Variants of a helical minibinder against an actinomycete glutathione S-transferase domain-containing protein

The target, a glutathione S-transferase domain-containing protein from Actinomycetes, is represented by the sequence: MILHICSQAEWAVAEEEGVHAPASLDEVGFVHCSDPGTAHIPANAVFAGRTDLVLLVIDPVSLDATVRWEQGVPEHPAGILFPHVYGPINTSAVLAVVDFPPDESGVFALPRELAEQ

The starting design is an 81-residue minibinder: SRLEREIEVYREQIEYTVRVIRDYYRRRRAGEEVSEQERSGARYRLPFMKELYDKYREVIAEDEELRRIFGEVFEFIEEWQ

Modelled complex:
């Protein structure tokens, strides 16, 4: 499985429309995702202070779009690769939606339910 | 088969993941300092690879490259403990 961070509002729209097409599709041509265990890295780098986030748990086998494991944009210093989805995420590929709040200090950690899968 | 098509979706992730795990063990054995992010990344990748193996074991058994990769993964799992 792969994970995608979006807002509760974005997911509400996606659920109604049947697809999730975030702004990154127009900006860089793909949707930002992460492997299990690394979703907190982009959360802390890009989404600091956000309290309205969810994690989409995605089955890449069920995606309509192609997935590639590539260097992040911008590249992570440790050379970590991230799954990039080259097209909208069909909501039929979403297995679960997990609330993704920061801790009291504003720091994101992987939810226990995902860490133990 | 369906499982053969499914494993192909994961092939890039499998190839990348074993490199991450291998690099972690090489550095740890060499006495290099490893950050908590690097340790955590390797820590979660082993159970993930085991789950893929359990689901796709018959297809993996018929693919020489995947057999070799997962053989290496199981060696790492034993060493982790």
């Amino acid at each position: 499985m792969i994970l995608h961070i979006c807002s509760q509002a974005e997911w509400a729209v996606a659920e109604e429309e049947g697809v999730h097409a975030p702004a990154s599709l127009d900006e860089v041509g793909f949707v930002h995702c992460s492997d299990p265990g690394t979703a907190h890295i982009p959360a802390n780098a890009v989404f600091a202070g956000r309290t309205d986030l969810v994690l989409l748990v995605i089955d890449p086998v069920s995606l309509d779009a192609t997935v590639r494991w590539e260097q992040g944009v911008p590249e992570h210093p440790a050379g970590i690769l991230f799954p990039h989805v080259y097209g909208p995420i069909n909501t039929s590929a979403v297995l679960a939606v997990v609330d993704f709040p920061p801790d009291e200090s504003g720091v994101f950690a992987l939810p226990r339910e995902l860490a133990e899968q | 088969s369906r499982l053969e098509r499914e494993i192909e979706v994961y092939r890039e992730q499998i190839e990348y993941t074993v490199r991450v795990i291998r690099d972690y063990y090489r550095r740890r054995r060499a006495g290099e300092e490893v950050s908590e992010q690097e340790r955590s990344g390797a820590r979660y990748r082993l159970p993930f690879m085991k789950e893929l193996y359990d689901k796709y074991r018959e297809v993996i058994a018929e693919d020489e490259e995947l057999r070799r990769i997962f053989g290496e993964v199981f060696e790492f799992i034993e060493e982790w403990q």

The site spans a target helix bearing P60 and V61, a strand bearing R68 and W69, loops around D35 and L81, and the C-terminal end. On the binder's first helix, E6, V9 and Y10 cover the P60 and V61 patch, E12 meets the strand, Q13 reaches D35 and W69, and Y16 lies against L81. On its second helix, Y44 and R45 face the D35 loop. All structures and binding changes described here come from a prediction model, and none is measured. Each mutant is built on and compared with the current lead, initially the starting design.

Combining E12R with E51D is predicted to make the binder bind far worse. Binder E12 forms a salt bridge with target R68 and a hydrogen bond to the backbone of W69, whereas E51 only grazes target Q117. The mutant cannot be placed reliably. Repulsion between the arginines is a likely cause, although the two mutations are not separated.

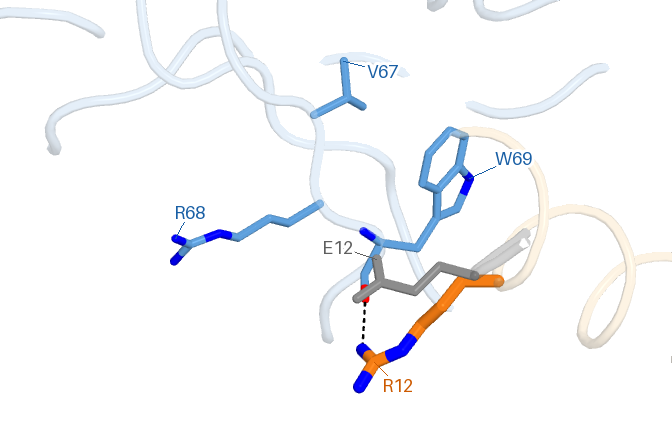
E12R beside target R68 and W69, with the old side chain in gray, the new one in orange and target residues in blue. Here and below, any dashes link polar atoms that lie close in one sampled model; the discussion ignores those that don't recur across predictions.

Predicted affinity for Y10E with R45M is severely compromised, and no dependable complex emerges. Y10E puts a charge where a ring covered the nonpolar target P60 and V61, and R45M removes the salt bridge to target D35. Either could be responsible.

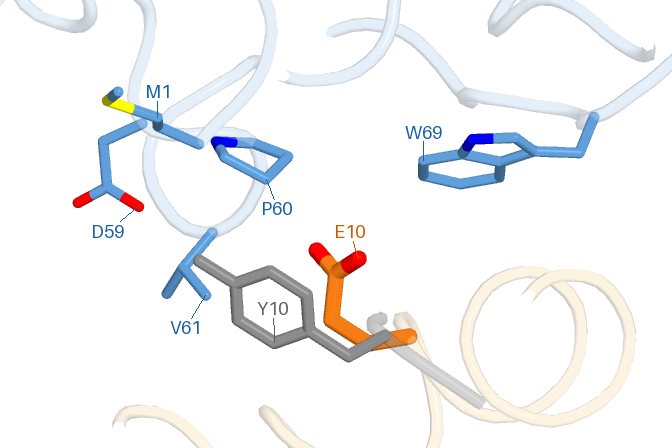
Y10E laid onto the earlier design's pose, near target P60 and V61.

The Y44W and R45Y pair seems to help in the model. Binder position 44 exchanges target G37 and A115 for M1, P36 and L110, a largely nonpolar surface that may suit the larger ring. Y45 rests against target D35, so the salt bridge appears dispensable. Neither mutation can be credited alone, and both pass into the current lead.

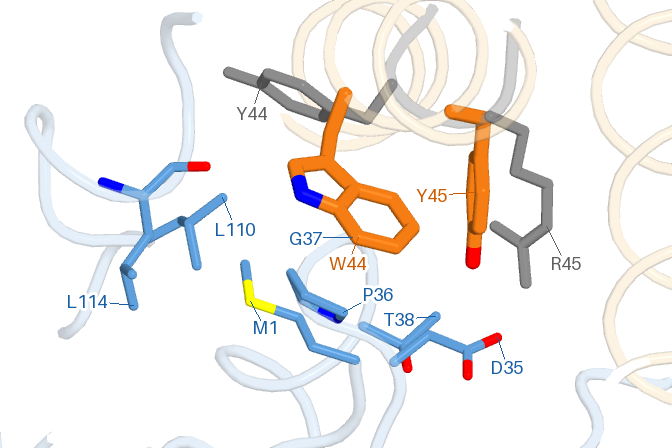
Y44W and R45Y with target M1, D35, P36, G37 and L110.

V9W is expected to make binding far worse. The small valine sits against target P60 and V61, and with tryptophan the model finds no convincing arrangement, probably for lack of room.

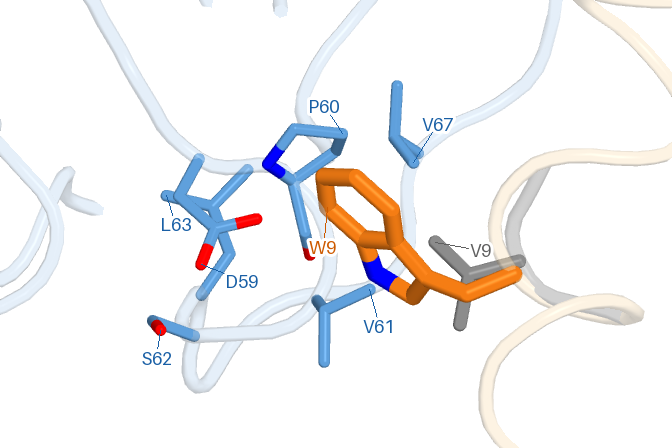
V9W laid onto the earlier design's pose, near target P60 and V61.

Computed affinity for Y16A is essentially unaltered. The tyrosine contacts target I80 and L81 and hydrogen-bonds to the L81 backbone. Alanine loses that bond but touches target W69 and L81, while binder V20 takes over I80, which may compensate. The current lead keeps Y16.

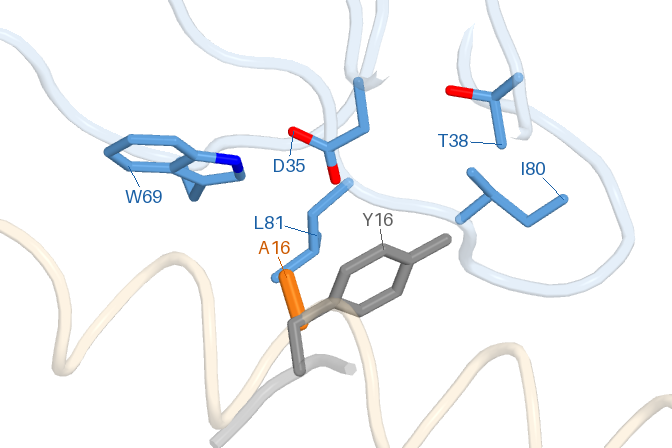
Y16A among target W69, I80 and L81.

Y25F together with E51R seems to hurt predicted binding. Binder position 25 has no persistent target contact with either side chain, while R51 lies along target Q117 and hydrogen-bonds to its backbone. These added contacts do not explain the decline.

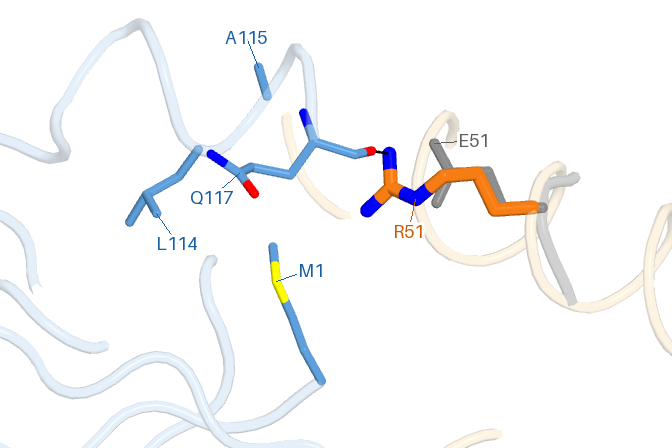
E51R near target L114, A115 and Q117.

Q13R makes the binder bind far worse in the model. Glutamine hydrogen-bonds to target D35 and leans on W69. Arginine still reaches W69 and forms a salt bridge with D35, but binder Y45 loses its contact with that aspartate. The longer side chain may crowd the place where both binder helices meet the loop.

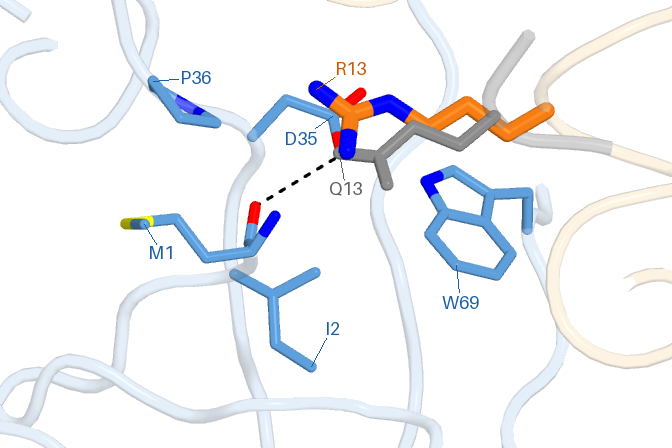
Q13R with target D35, P36 and W69.

Modelled affinity for Y45T with E51K is compromised. T45 trades packing against target D35 for a hydrogen bond to the G37 backbone, and K51 bonds to the backbone of target Q117. The binder shifts, bringing its W44 onto target P111, R112 and L114, while its E12 stops packing against target R68. The rearrangement may cost more than it gains.

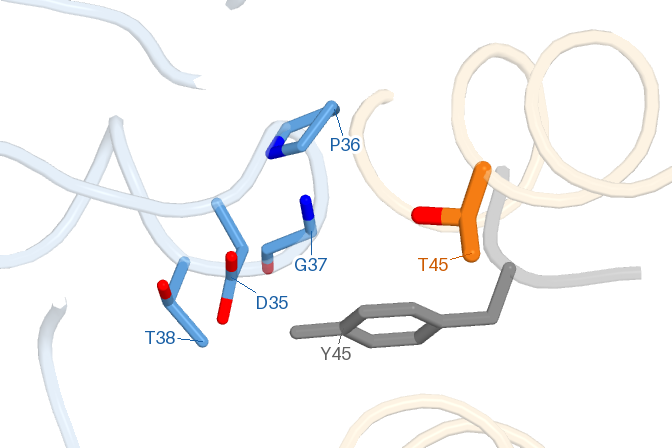
Y45T beside the target loop from D35 to T38.

The Q37S and W44F pair appears to hurt computed binding. Binder S37 hydrogen-bonds to target H40, where glutamine had packed. F44 keeps target P36 and L110 and adds P111, L114 and A115 but loses M1, and binder F48 gains target P36. Touching more residues need not mean a better fit, though the loss cannot be assigned to either mutation.

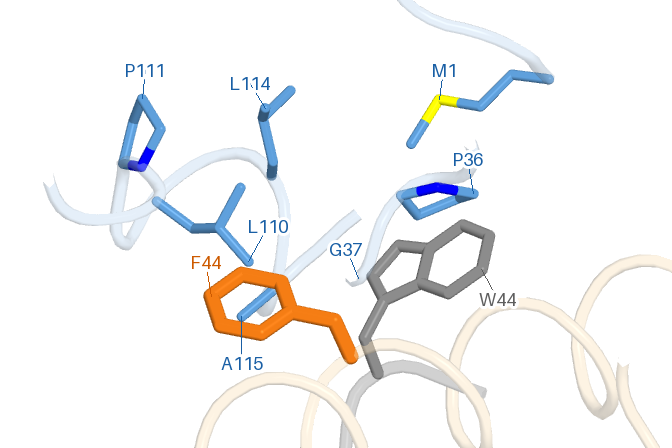
W44F among target M1, P36, L110, P111, L114 and A115.

P47S is predicted to make the binder bind far better. Proline rests on target Q117 and serine only brushes it, so the contacts do not account for the gain. Position 47 lies within the binder's second helix, where proline cannot donate a backbone hydrogen bond, and replacing it plausibly lets the helix sit more regularly. S47 joins the current lead.

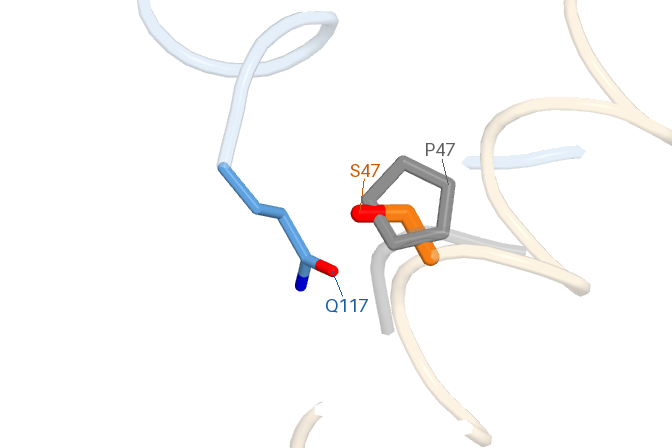
P47S next to target Q117.

Expected affinity for Q13D is severely compromised. The mutant has no reliable placement, probably because a hydrogen-bond donor to target D35 becomes a shorter, negatively charged group that repels it.

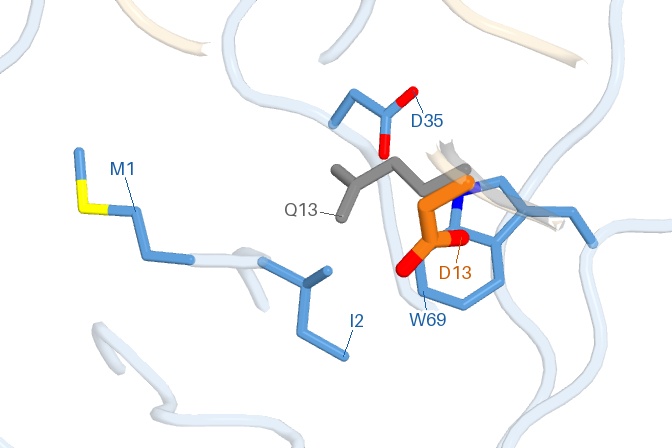
Q13D laid onto the earlier design's pose, near target D35 and W69.

The Y45L mutation seems to hurt greatly in the model. In the current lead, Y45 hydrogen-bonds to target D35 and lies against D35 and G37. Leucine has neither the hydroxyl nor the flat ring, which may be why no trustworthy complex results.

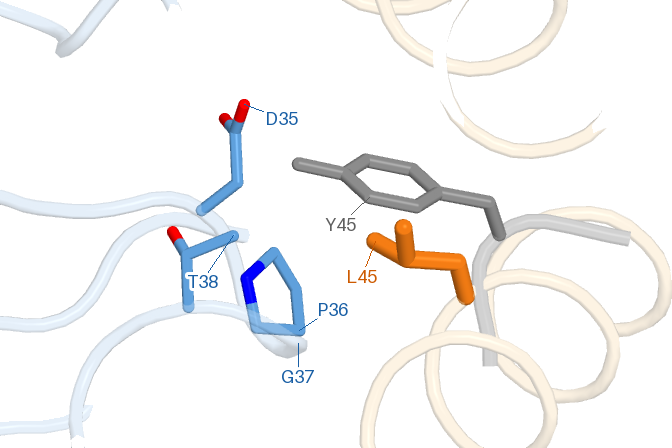
Y45L beside target D35, P36, G37 and T38.

Q13H with S47N makes predicted binding far worse. H13 hydrogen-bonds to target D35 and W69, and N47, like serine, scarcely reaches target Q117. However, binder E12 loses its packing against target R68 and W69 and its bond to the W69 backbone. The histidine ring may displace its neighbour from the strand, though asparagine, a poor helix former, could contribute.

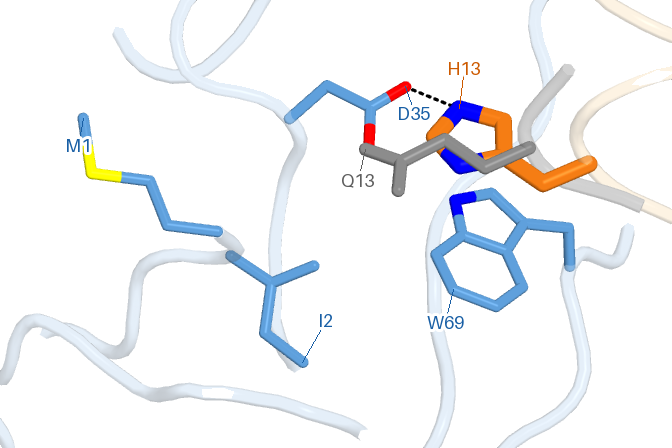
Q13H with target M1, D35 and W69.

Computed affinity for Y45I is heavily compromised. Isoleucine gives up the tyrosine's hold on target D35 and G37 and merely skims P36. New contacts from the binder's first helix to target D59, M1 and W69 do not make up the difference. As with leucine, an aliphatic side chain seems poorly matched to this polar loop.

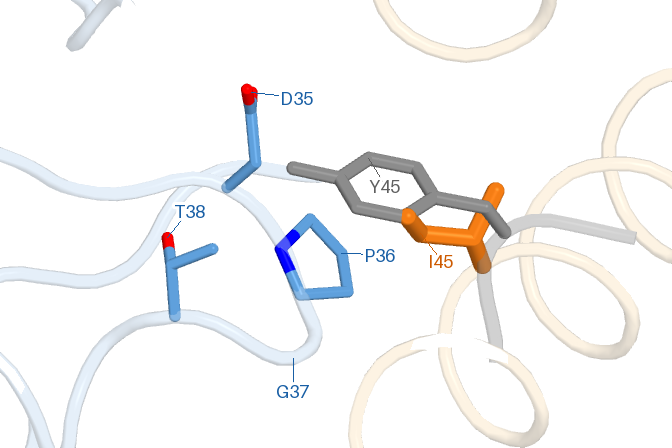
Y45I facing the target loop from D35 to T38.

The F48Q mutation seems to hurt modelled binding badly. Phenylalanine makes only glancing contact with target M1 and Q117, whereas glutamine hydrogen-bonds to the M1 backbone, as binder Q13 now also does. The contacts leave the loss unexplained, but the ring may support the binder's own packing.

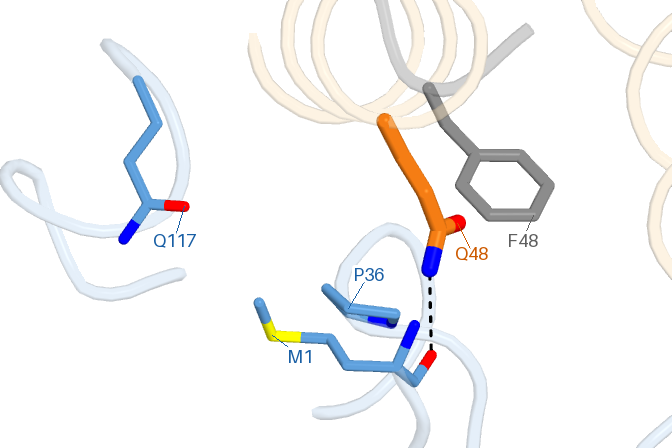
F48Q near target M1, P36 and Q117.

Y16N is expected to make the binder bind better. Asparagine preserves the contact and backbone hydrogen bond with target L81, touches W69 and adds a hydrogen bond to D35. Binder V20 covers target I80, and binder Q13 gains packing against target D35 and a bond to the M1 backbone. Since alanine allowed similar packing without a benefit, the amide's hydrogen bonds probably make the difference. N16 enters the current lead.

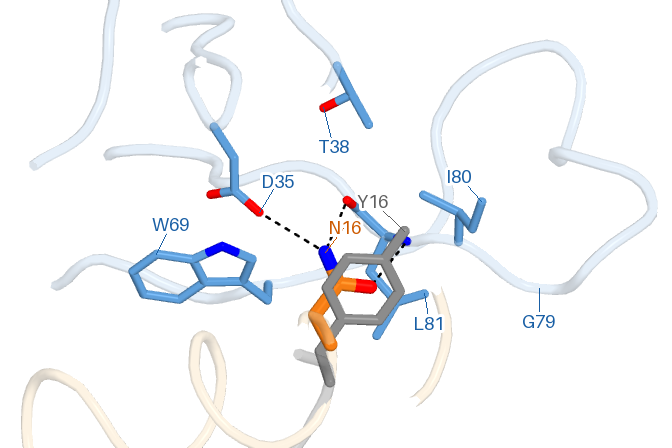
Y16N among target D35, W69, I80 and L81.

Predicted affinity for G41N with E51Y is severely compromised. Binder G41 hardly meets target G37, but asparagine presses against it and bonds to its backbone, while Y51 has no lasting target contact. Binder W44 moves from target G37 toward L114 and A115, and binder Q13 and D23 lose packing against target D35 and A78, respectively. Added bulk at position 41 may wedge the surfaces apart, although it is not tested alone.

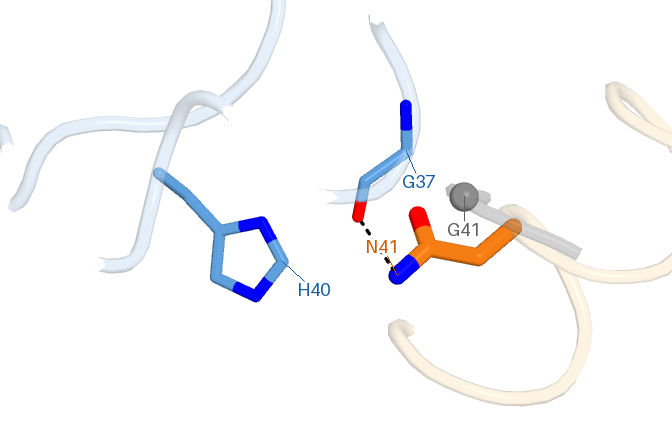
G41N beside target G37 and H40.

The best design overall carries Y16N, Y44W, R45Y and P47S, has a confidently modelled interface, and is predicted to bind far better than the start: SRLEREIEVYREQIENTVRVIRDYYRRRRAGEEVSEQERSGARWYLSFMKELYDKYREVIAEDEELRRIFGEVFEFIEEWQ

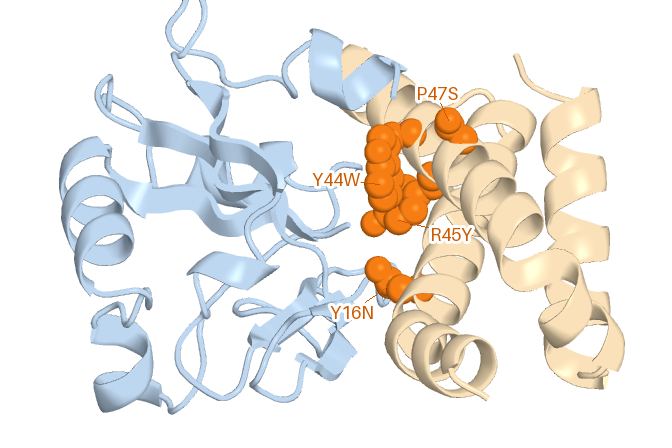
The final complex, with the target in pale blue, the binder in pale orange and the side chains that differ from the start as orange spheres.

The predictions favor a binder that surrounds target D35 with neutral hydrogen-bond donors: glutamine at 13, asparagine at 16 and tyrosine at 45. Alongside these, they favor a compact V9 and an aromatic Y10 over target P60 and V61, an acidic E12 at target R68 and W69, and W44 against target P36 and G37, although the evidence for 10, 12 and 44 comes from paired mutations. The second helix fares best with serine in place of proline at 47 and with phenylalanine kept at 48. The predictions disfavor great bulk at 9, either charge at 13, aliphatic residues at 45 and, less certainly, a larger residue at 41. An added hydrogen bond or salt bridge is no assurance of stronger predicted binding, particularly when existing contacts at target D35 or the R68 and W69 strand are lost.